Engineer: The target is the endolytic peptidoglycan transglycosylase RlpA from Candidatus Paracaedibacteraceae bacterium 'Lake Konstanz'.

Target sequence: MIMNILRSMKLYSGQLSYLLLICSVFLIGCEEPDIEDRVDFCRGRNDAYFVGGTWAQYSIYGKTYTPQKCYYYDQIGTSSWYGADFHGKKTASGQTYNQHKLTAAHRTLPIPSLIKVTNLKNKKTVVVLVTDRGPYVPGKSTRILDLSRAAFLKIATDPGEGVLQVRVQVLEDETLQLIKKMNPKMSSGR

Starting minibinder sequence: SDYNPSRRGRRIIRRFTRRFDLAVDILDKFKEDTEKVKDKKEKKEQEKQVKFTKEVLIMLSKAYFEKLAKKLSKEDREVFLERYEDLLLLVQ

Predicted structure:
Amino acid sequence: MIMNILRSMKLYSGQLSYLLLICSVFLIGCEEPDIEDRVDFCRGRNDAYFVGGTWAQYSIYGKTYTPQKCYYYDQIGTSSWYGADFHGKKTASGQTYNQHKLTAAHRTLPIPSLIKVTNLKNKKTVVVLVTDRGPYVPGKSTRILDLSRAAFLKIATDPGEGVLQVRVQVLEDETLQLIKKMNPKMSSGR
Amino acid sequence: SDYNPSRRGRRIIRRFTRRFDLAVDILDKFKEDTEKVKDKKEKKEQEKQVKFTKEVLIMLSKAYFEKLAKKLSKEDREVFLERYEDLLLLVQ
């Protein structure tokens, strides 16, 4: 009935295709075997580049963290921001934390990498450079990221909230372009 | 990552999220095409169809969520529910 009503409308042919596409996305997903039968999502992706010793496995508070081999990441969690007393301190990348720059800390993402951070409540986004390790929270936590103050303020609904619900996605192509600029021998090896 | 579902839980949440994102992209494309409609009466009618399409997206995503959630432990299912509710914020 609803499909027949939509089909009869003069504007119909384009609008029907949007609805049918959405229906097929979910119907195919319900019938599809588990894609996880395939090998690791890093297979066939570029190997990550790391500055300094940031490639090394490390342990904090009895937990072991293994930096990720590739530029694939798409996770939802929470983000806070660096306290004001961290301004001017050295990060894992060797760069100085500057609260006015668009940067982030992550426990296992390659350093450097560019990430898109989306506030789920308002859909605002910011692109930031991962320059540091952390945050480190004892026990179970949804906290996956700490933003610089400038980055946090760009996407916060209310700066007083202190914590955002975020989606974090690595921007592989943009990261590779950045690394090419930082390492001219990759450029010359073309 | 410090995100805490099991390996199977993470795989299922990722599978759901990918499909959900595809559906949202399609809805957003429909919204963009609707903004391009010049005739005011035609545009108003098409906006009603965008709203209906959004409602169908939400309904079908819930069915897909429930199907995948049955494959998870109680603990992983609770985390998946929280993630689904967060993802629904993207459909506004």

Analyst: All structures and binding effects here are computed, and none has been tested experimentally.

Engineer: Consider p.Glu45Lys in the binder's second helix, with p.Leu89Met in its third. Do they raise, lower or preserve predicted binding?

Analyst: They preserve it, so the baseline stays. Lys45 only grazes target Tyr12, where glutamate had no steady contact. Met89 keeps leucine's packing against target Leu120 but loses Lys121. Salt bridges appear elsewhere, with no clear net benefit.

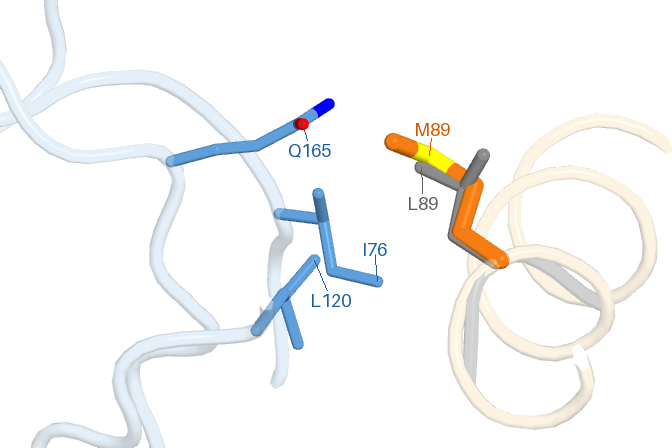
The p.Leu89Met site beside target Ile76, Leu120 and Gln165, with the old side chain overlaid in gray, the new one in orange and target residues in blue. Dashes in these pictures mark polar contacts in a single prediction; only those that persist from model to model count as bonds in the text.

Engineer: True or false: relative to the baseline, p.Glu42Asn in the second helix plus p.Glu82Lys in the third would favor binding.

Analyst: True, by prediction, and this becomes the baseline. Neither glutamate had a steady partner; Asn42 just brushes target Tyr12, and Lys82 has none. Elsewhere, binder Arg15 gains a salt bridge to target Glu32. Removing negative charge may suit the target's acidic patches, but neither mutation can be credited alone.

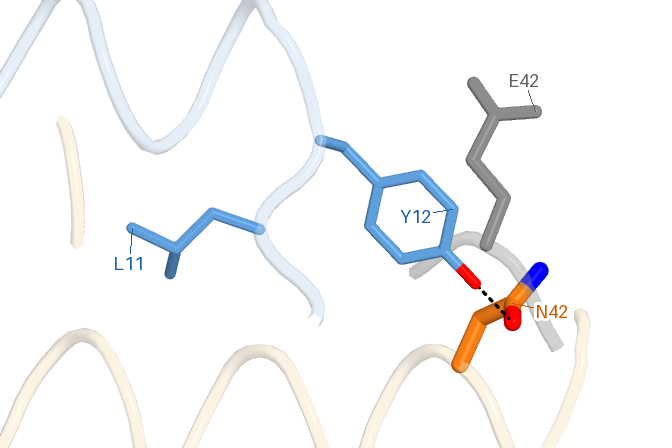
The p.Glu42Asn site with target Leu11 and Tyr12.

Engineer: What would you expect p.Ala23Phe and p.Leu27Ala, both in the first helix, to do to binding strength?

Analyst: Probably weaken it, so we keep the baseline. Ala23 rested against Phe26 on the target's hydrophobic helix, while Leu27 lightly touched target Ile22. The variant has no reliable modeled placement. Phenylalanine may be too bulky there, or trimming the leucine may loosen the binder's own packing.

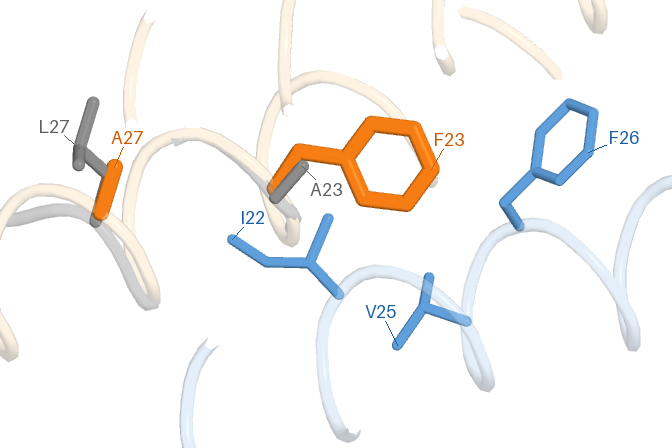
The p.Ala23Phe and p.Leu27Ala sites with target Ile22, Val25 and Phe26.

Engineer: Will p.Arg83Leu, in the third helix, let the binder engage the target more strongly?

Analyst: No, far less strongly in the prediction, and it is dropped. Arg83 hydrogen-bonded to the backbone of Asp74 on a target strand. Leucine's side chain cannot donate that bond, which may be why no convincing complex emerges.

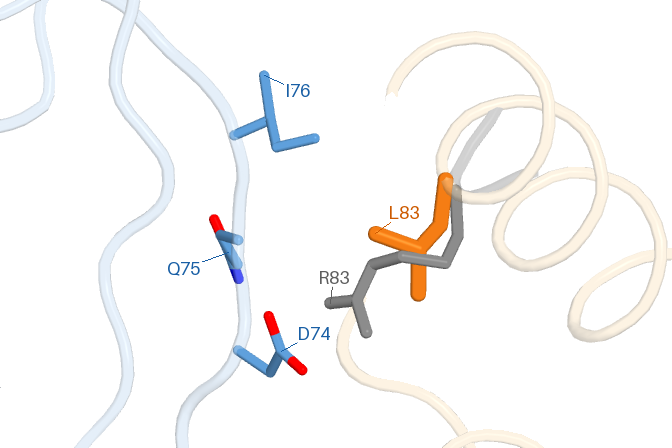
The p.Arg83Leu site with target Asp74, Gln75 and Ile76.

Engineer: If p.Arg10Phe and p.Asp28Arg went into the first helix, would the complex be more or less stable?

Analyst: Less stable, as modeled, so the baseline holds. Arg10 formed a salt bridge with target Asp40, and Asp28 with target Lys123. Phe10 lies against target Tyr72 instead, while Arg28 finds no lasting partner. Aromatic packing apparently fails to repay the lost charge pairing, though each mutation's share is unknown.

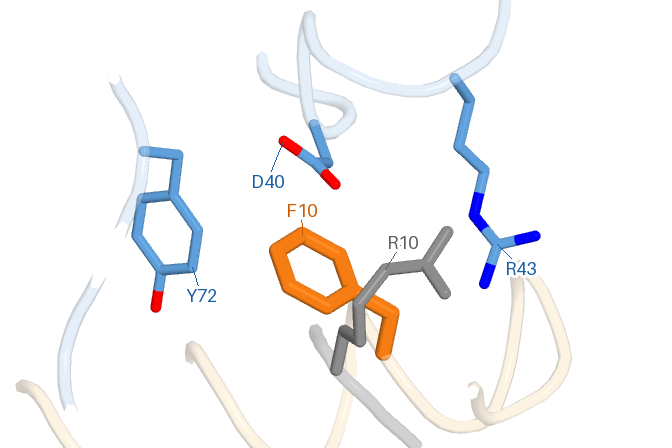
The p.Arg10Phe site with target Asp40, Arg43 and Tyr72.

Engineer: Consider p.Asp86Asn in the third helix. Does predicted binding rise, fall or hold?

Analyst: It rises, making this the baseline. Both side chains pack against target Ile76, and a neutral amide is plausibly easier to place beside that hydrophobic residue than a charged carboxylate. Nearby, binder Leu90 gains packing with target Arg167, while binder Leu89 leaves target Leu120.

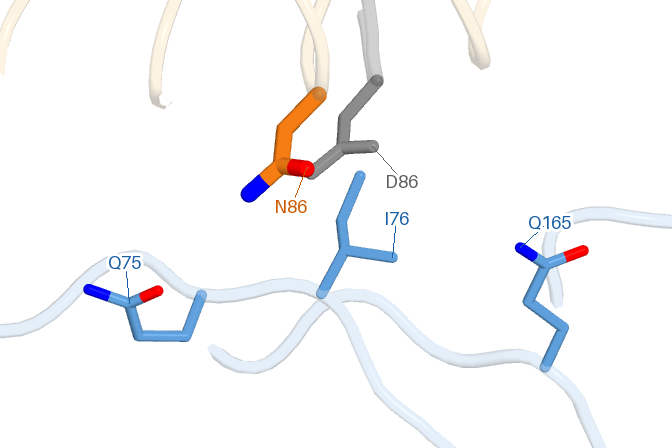
The p.Asp86Asn site with target Gln75, Ile76 and Gln165.

Engineer: True or false: p.Arg83Lys would favor binding over the baseline.

Analyst: False; it is predicted to disfavor binding greatly, and arginine stays. In this baseline, Arg83 hydrogen-bonds to target Tyr72 and the Asp74 backbone, and also packs and forms a salt bridge with Asp74. Lysine yields no dependable pose despite keeping the charge. That suggests the site needs arginine's broad guanidinium group, which can bond in several directions.

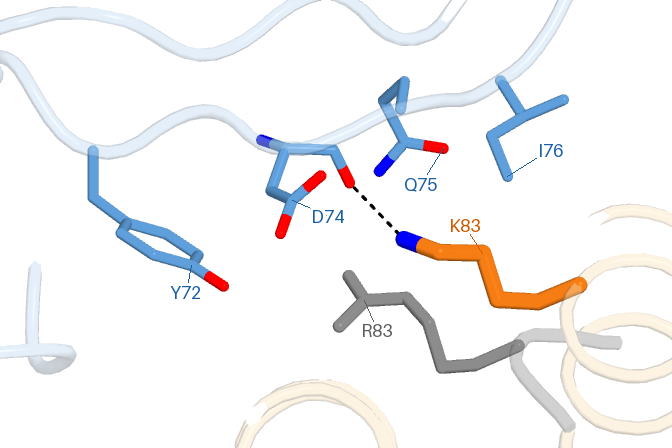
The p.Arg83Lys site with target Tyr72, Asp74, Gln75 and Ile76.

Engineer: What should p.Arg10Gln, together with p.Leu87Ile in the third helix, do to binding?

Analyst: Probably weaken it sharply, so both are discarded. Arg10 paired with target Asp40 and packed against Tyr72 and Arg43, despite sharing the latter's charge. Leu87 only skimmed target Arg167. The variant's placement is uncertain. Losing the salt bridge is a plausible cause, though isoleucine's branching could also disturb its helix.

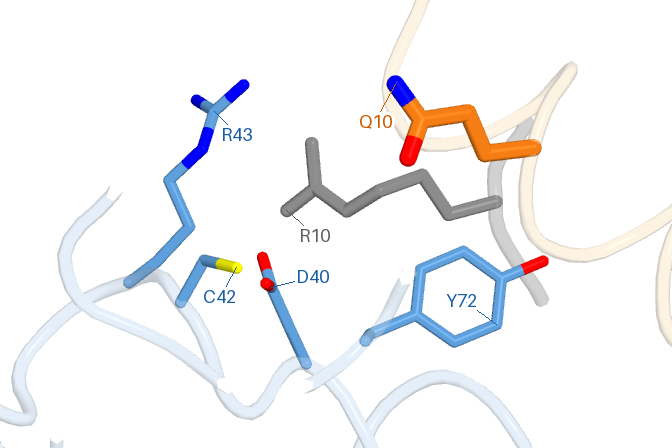
The p.Arg10Gln site with target Asp40, Cys42, Arg43 and Tyr72.

Engineer: Will p.Arg14Ser and p.Arg15Tyr, in the first helix, make the binder engage more strongly?

Analyst: Yes, more strongly by prediction, and both enter the baseline. Position 14 grazes target Tyr72 before and after. Arg15 had no steady contact by this stage, whereas Tyr15 hydrogen-bonds to the backbone of target Gly29 and packs against Glu32. A ring bearing a hydroxyl seems well suited to this loop, although the serine may contribute too.

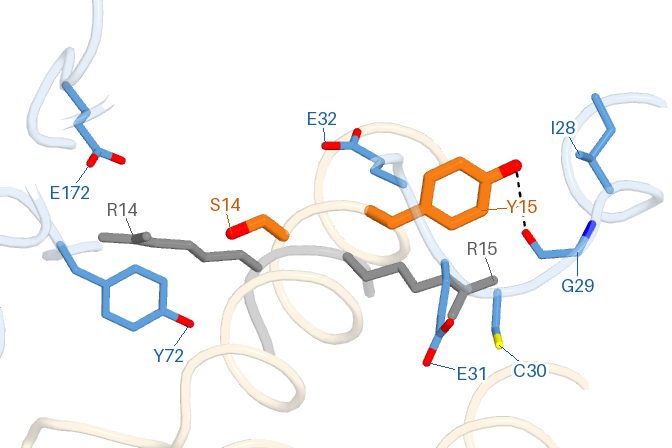
The p.Arg15Tyr and p.Arg14Ser sites with target Gly29, Glu32 and Tyr72.

Engineer: With p.Gln49Met in the second helix, would the complex be more or less stable?

Analyst: About equally stable in the model, so glutamine remains. Met49 packs against target Gln15, where Gln49 had no consistent contact. Binder Tyr15 meanwhile shifts its packing from target Glu32 to Pro33. An added contact evidently need not bring a gain.

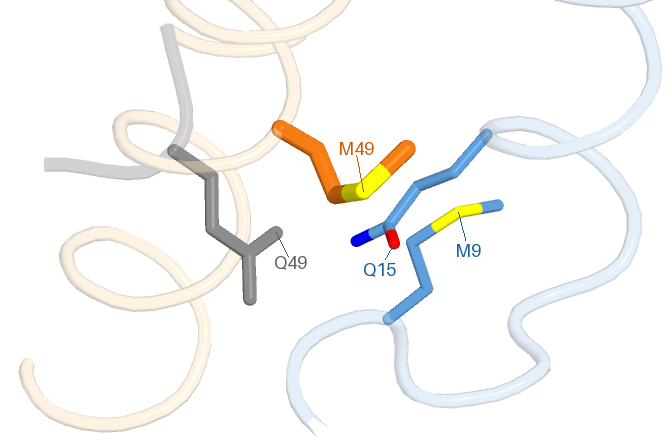
The p.Gln49Met site with target Met9 and Gln15.

Engineer: Consider p.Phe30Met in the first helix and p.Glu85Lys in the third. Is predicted binding raised, lowered or preserved?

Analyst: Preserved, leaving the baseline unchanged. Met30 retains phenylalanine's packing on target Tyr18 and also reaches Gln15, so a flexible hydrophobic side chain seems an adequate substitute. Position 85 makes no steady target contact with either charge.

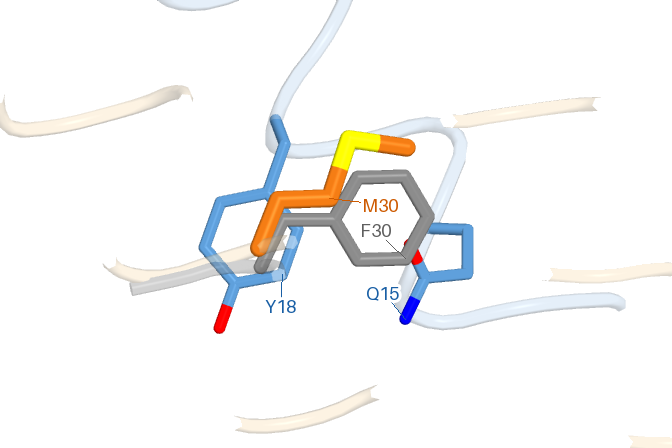
The p.Phe30Met site with target Gln15 and Tyr18.

Engineer: True or false: p.Ser14Lys would favor binding relative to the baseline.

Analyst: False; the prediction is weaker binding, so serine stays. Where Ser14 merely brushed target Tyr72, Lys14 packs against Tyr72 and Val39 and hydrogen-bonds to the Val39 backbone. These added contacts don't explain the decline. Binder Tyr15 trades target Glu32 for Pro33, but that also happened harmlessly with p.Gln49Met.

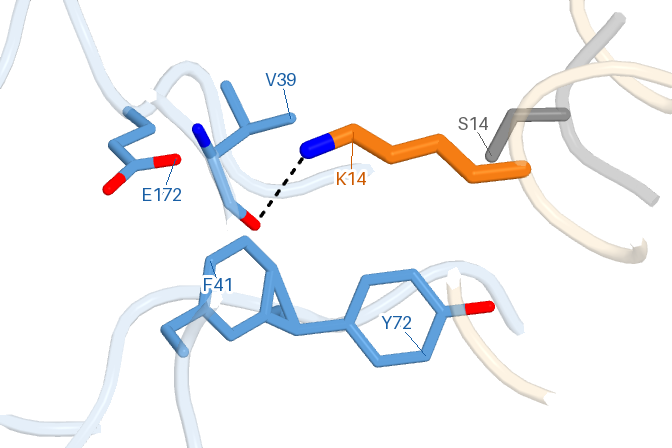
The p.Ser14Lys site with target Val39, Phe41, Tyr72 and Glu172.

Engineer: What do you expect from p.Gln46Glu, in the second helix, combined with p.Arg83Gln?

Analyst: Probably much weaker binding, and neither is kept. Gln46 had no steady partner, while Arg83 held target Tyr72 and Asp74. The variant cannot be positioned with confidence. Shorter, neutral glutamine cannot form the salt bridge, making position 83 the likelier cause, though the new glutamate may add to it.

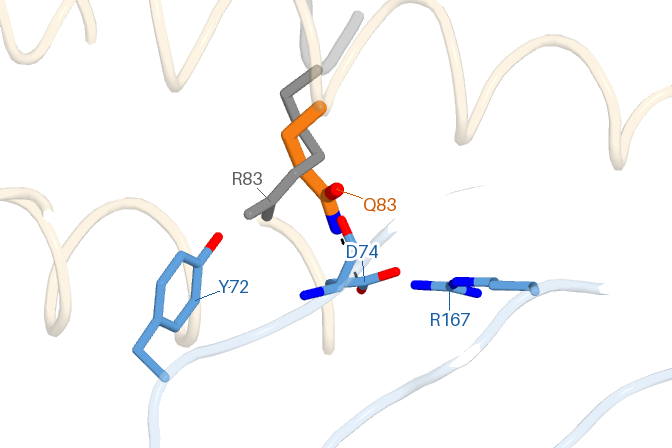
The p.Arg83Gln site with target Tyr72, Asp74 and Arg167.

Engineer: Will p.Ser14Lys paired with p.Arg83Gln let the binder engage more strongly?

Analyst: No, far less strongly as computed, so the baseline stands. Lys14 packs on target Tyr72 and forms a salt bridge with Glu172. Gln83 packs against and hydrogen-bonds to target Asp74, but lacks arginine's salt bridge and its bond to Tyr72. The decline exceeds that from p.Ser14Lys alone, again pointing to a need for arginine at 83.

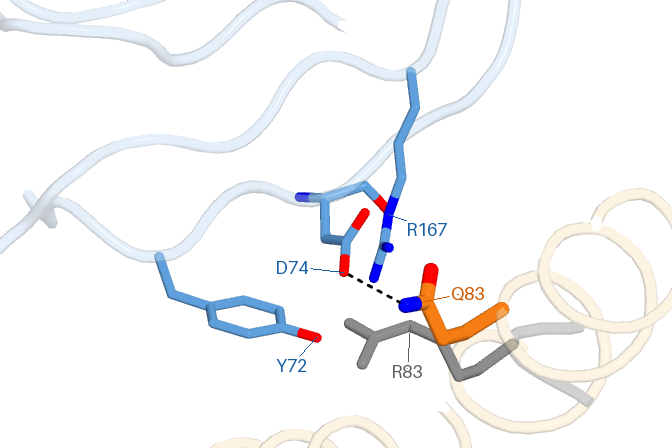
The p.Arg83Gln site in this variant, with target Tyr72, Asp74 and Arg167.

Engineer: If p.Ile12Phe and p.Tyr15Val went into the first helix, would the complex gain or lose stability?

Analyst: It is predicted to be far less stable, and both are set aside. Ile12 had no steady contact, whereas Phe12 packs against target Glu32 and Pro33. Val15 also touches Pro33, but gives up tyrosine's bond to Gly29 and packing on Glu32. The binder shifts, and its Arg10 loses packing with target Tyr72. Either the missing hydroxyl or the new bulk could be responsible.

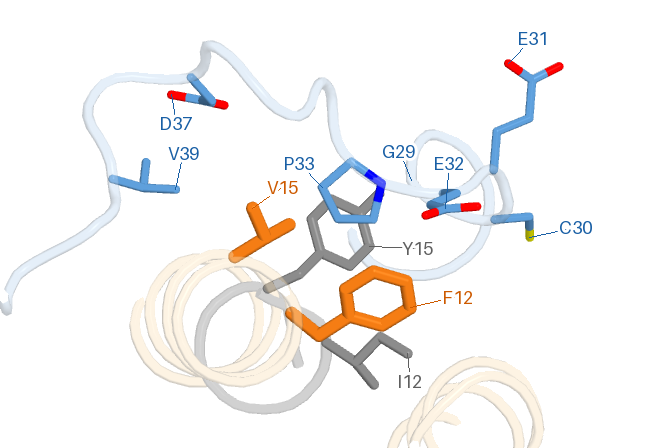
The p.Tyr15Val and p.Ile12Phe sites with target Gly29, Glu32 and Pro33.

Engineer: Consider p.Tyr15His with p.Leu57Lys in the second helix. Do they raise, lower or preserve predicted binding?

Analyst: They lower it greatly, so the baseline is retained. No trustworthy pose emerges. Histidine may be too short to reproduce tyrosine's bond to target Gly29. Leu57 packed against target Ile22, and lysine would bring a charge into that hydrophobic contact. The two effects cannot be separated here.

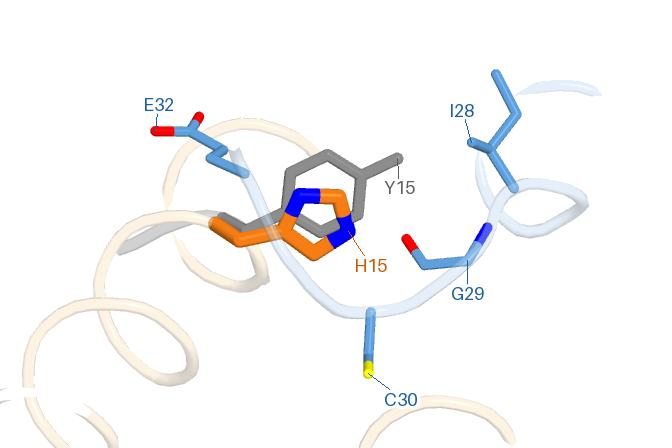
The p.Tyr15His site, overlaid on the baseline pose, with target Ile28, Gly29, Cys30 and Glu32.

Engineer: Which design comes out best overall?

Analyst: The one carrying p.Arg14Ser, p.Arg15Tyr, p.Glu42Asn, p.Glu82Lys and p.Asp86Asn. It is predicted to bind far better than the start, with a confidently modeled interface.

Its sequence is: SDYNPSRRGRRIISYFTRRFDLAVDILDKFKEDTEKVKDKKNKKEQEKQVKFTKEVLIMLSKAYFEKLAKKLSKEDREVFLKRYENLLLLVQ

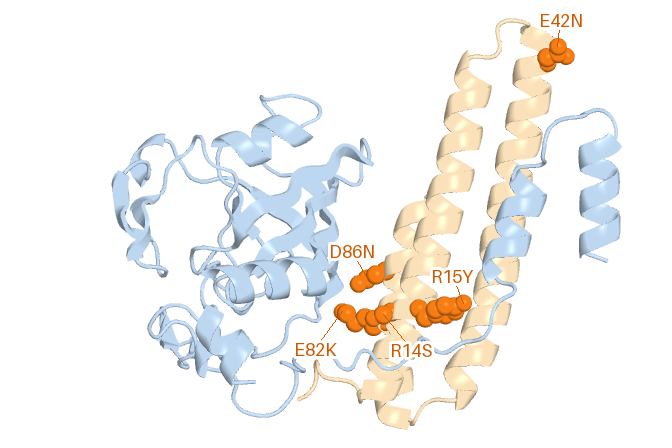
The final complex, with the target pale blue, the binder pale orange and side chains that differ from the start as orange spheres.

Engineer: What does this target want from a binder?

Analyst: The predictions favor a hydrophobic face against the target helix spanning Tyr18 to Phe26. Binder Leu22, Ala23, Ile26, Phe30, Phe52, Val56, Leu57, Leu60 and Tyr64 help supply it, and methionine appears acceptable at 30.

Around that face, they favor specific polar partners. The clearest is binder Arg83 against target Tyr72 and Asp74. Binder Arg7 and Arg10 pair with target Asp40, binder Asp21 with Arg167, and binder Asp28 with Lys123. Tyrosine at 15 reaches the target's Gly29 backbone, neutral asparagine at 86 suits target Ile76, and serine is preferred to lysine at 14.

They disfavor replacing Arg83, even with lysine. From paired mutations, and so less certainly, they also argue against replacing Arg10 or Tyr15, reversing the charge at 28, adding bulk at 23 or placing a charge at 57.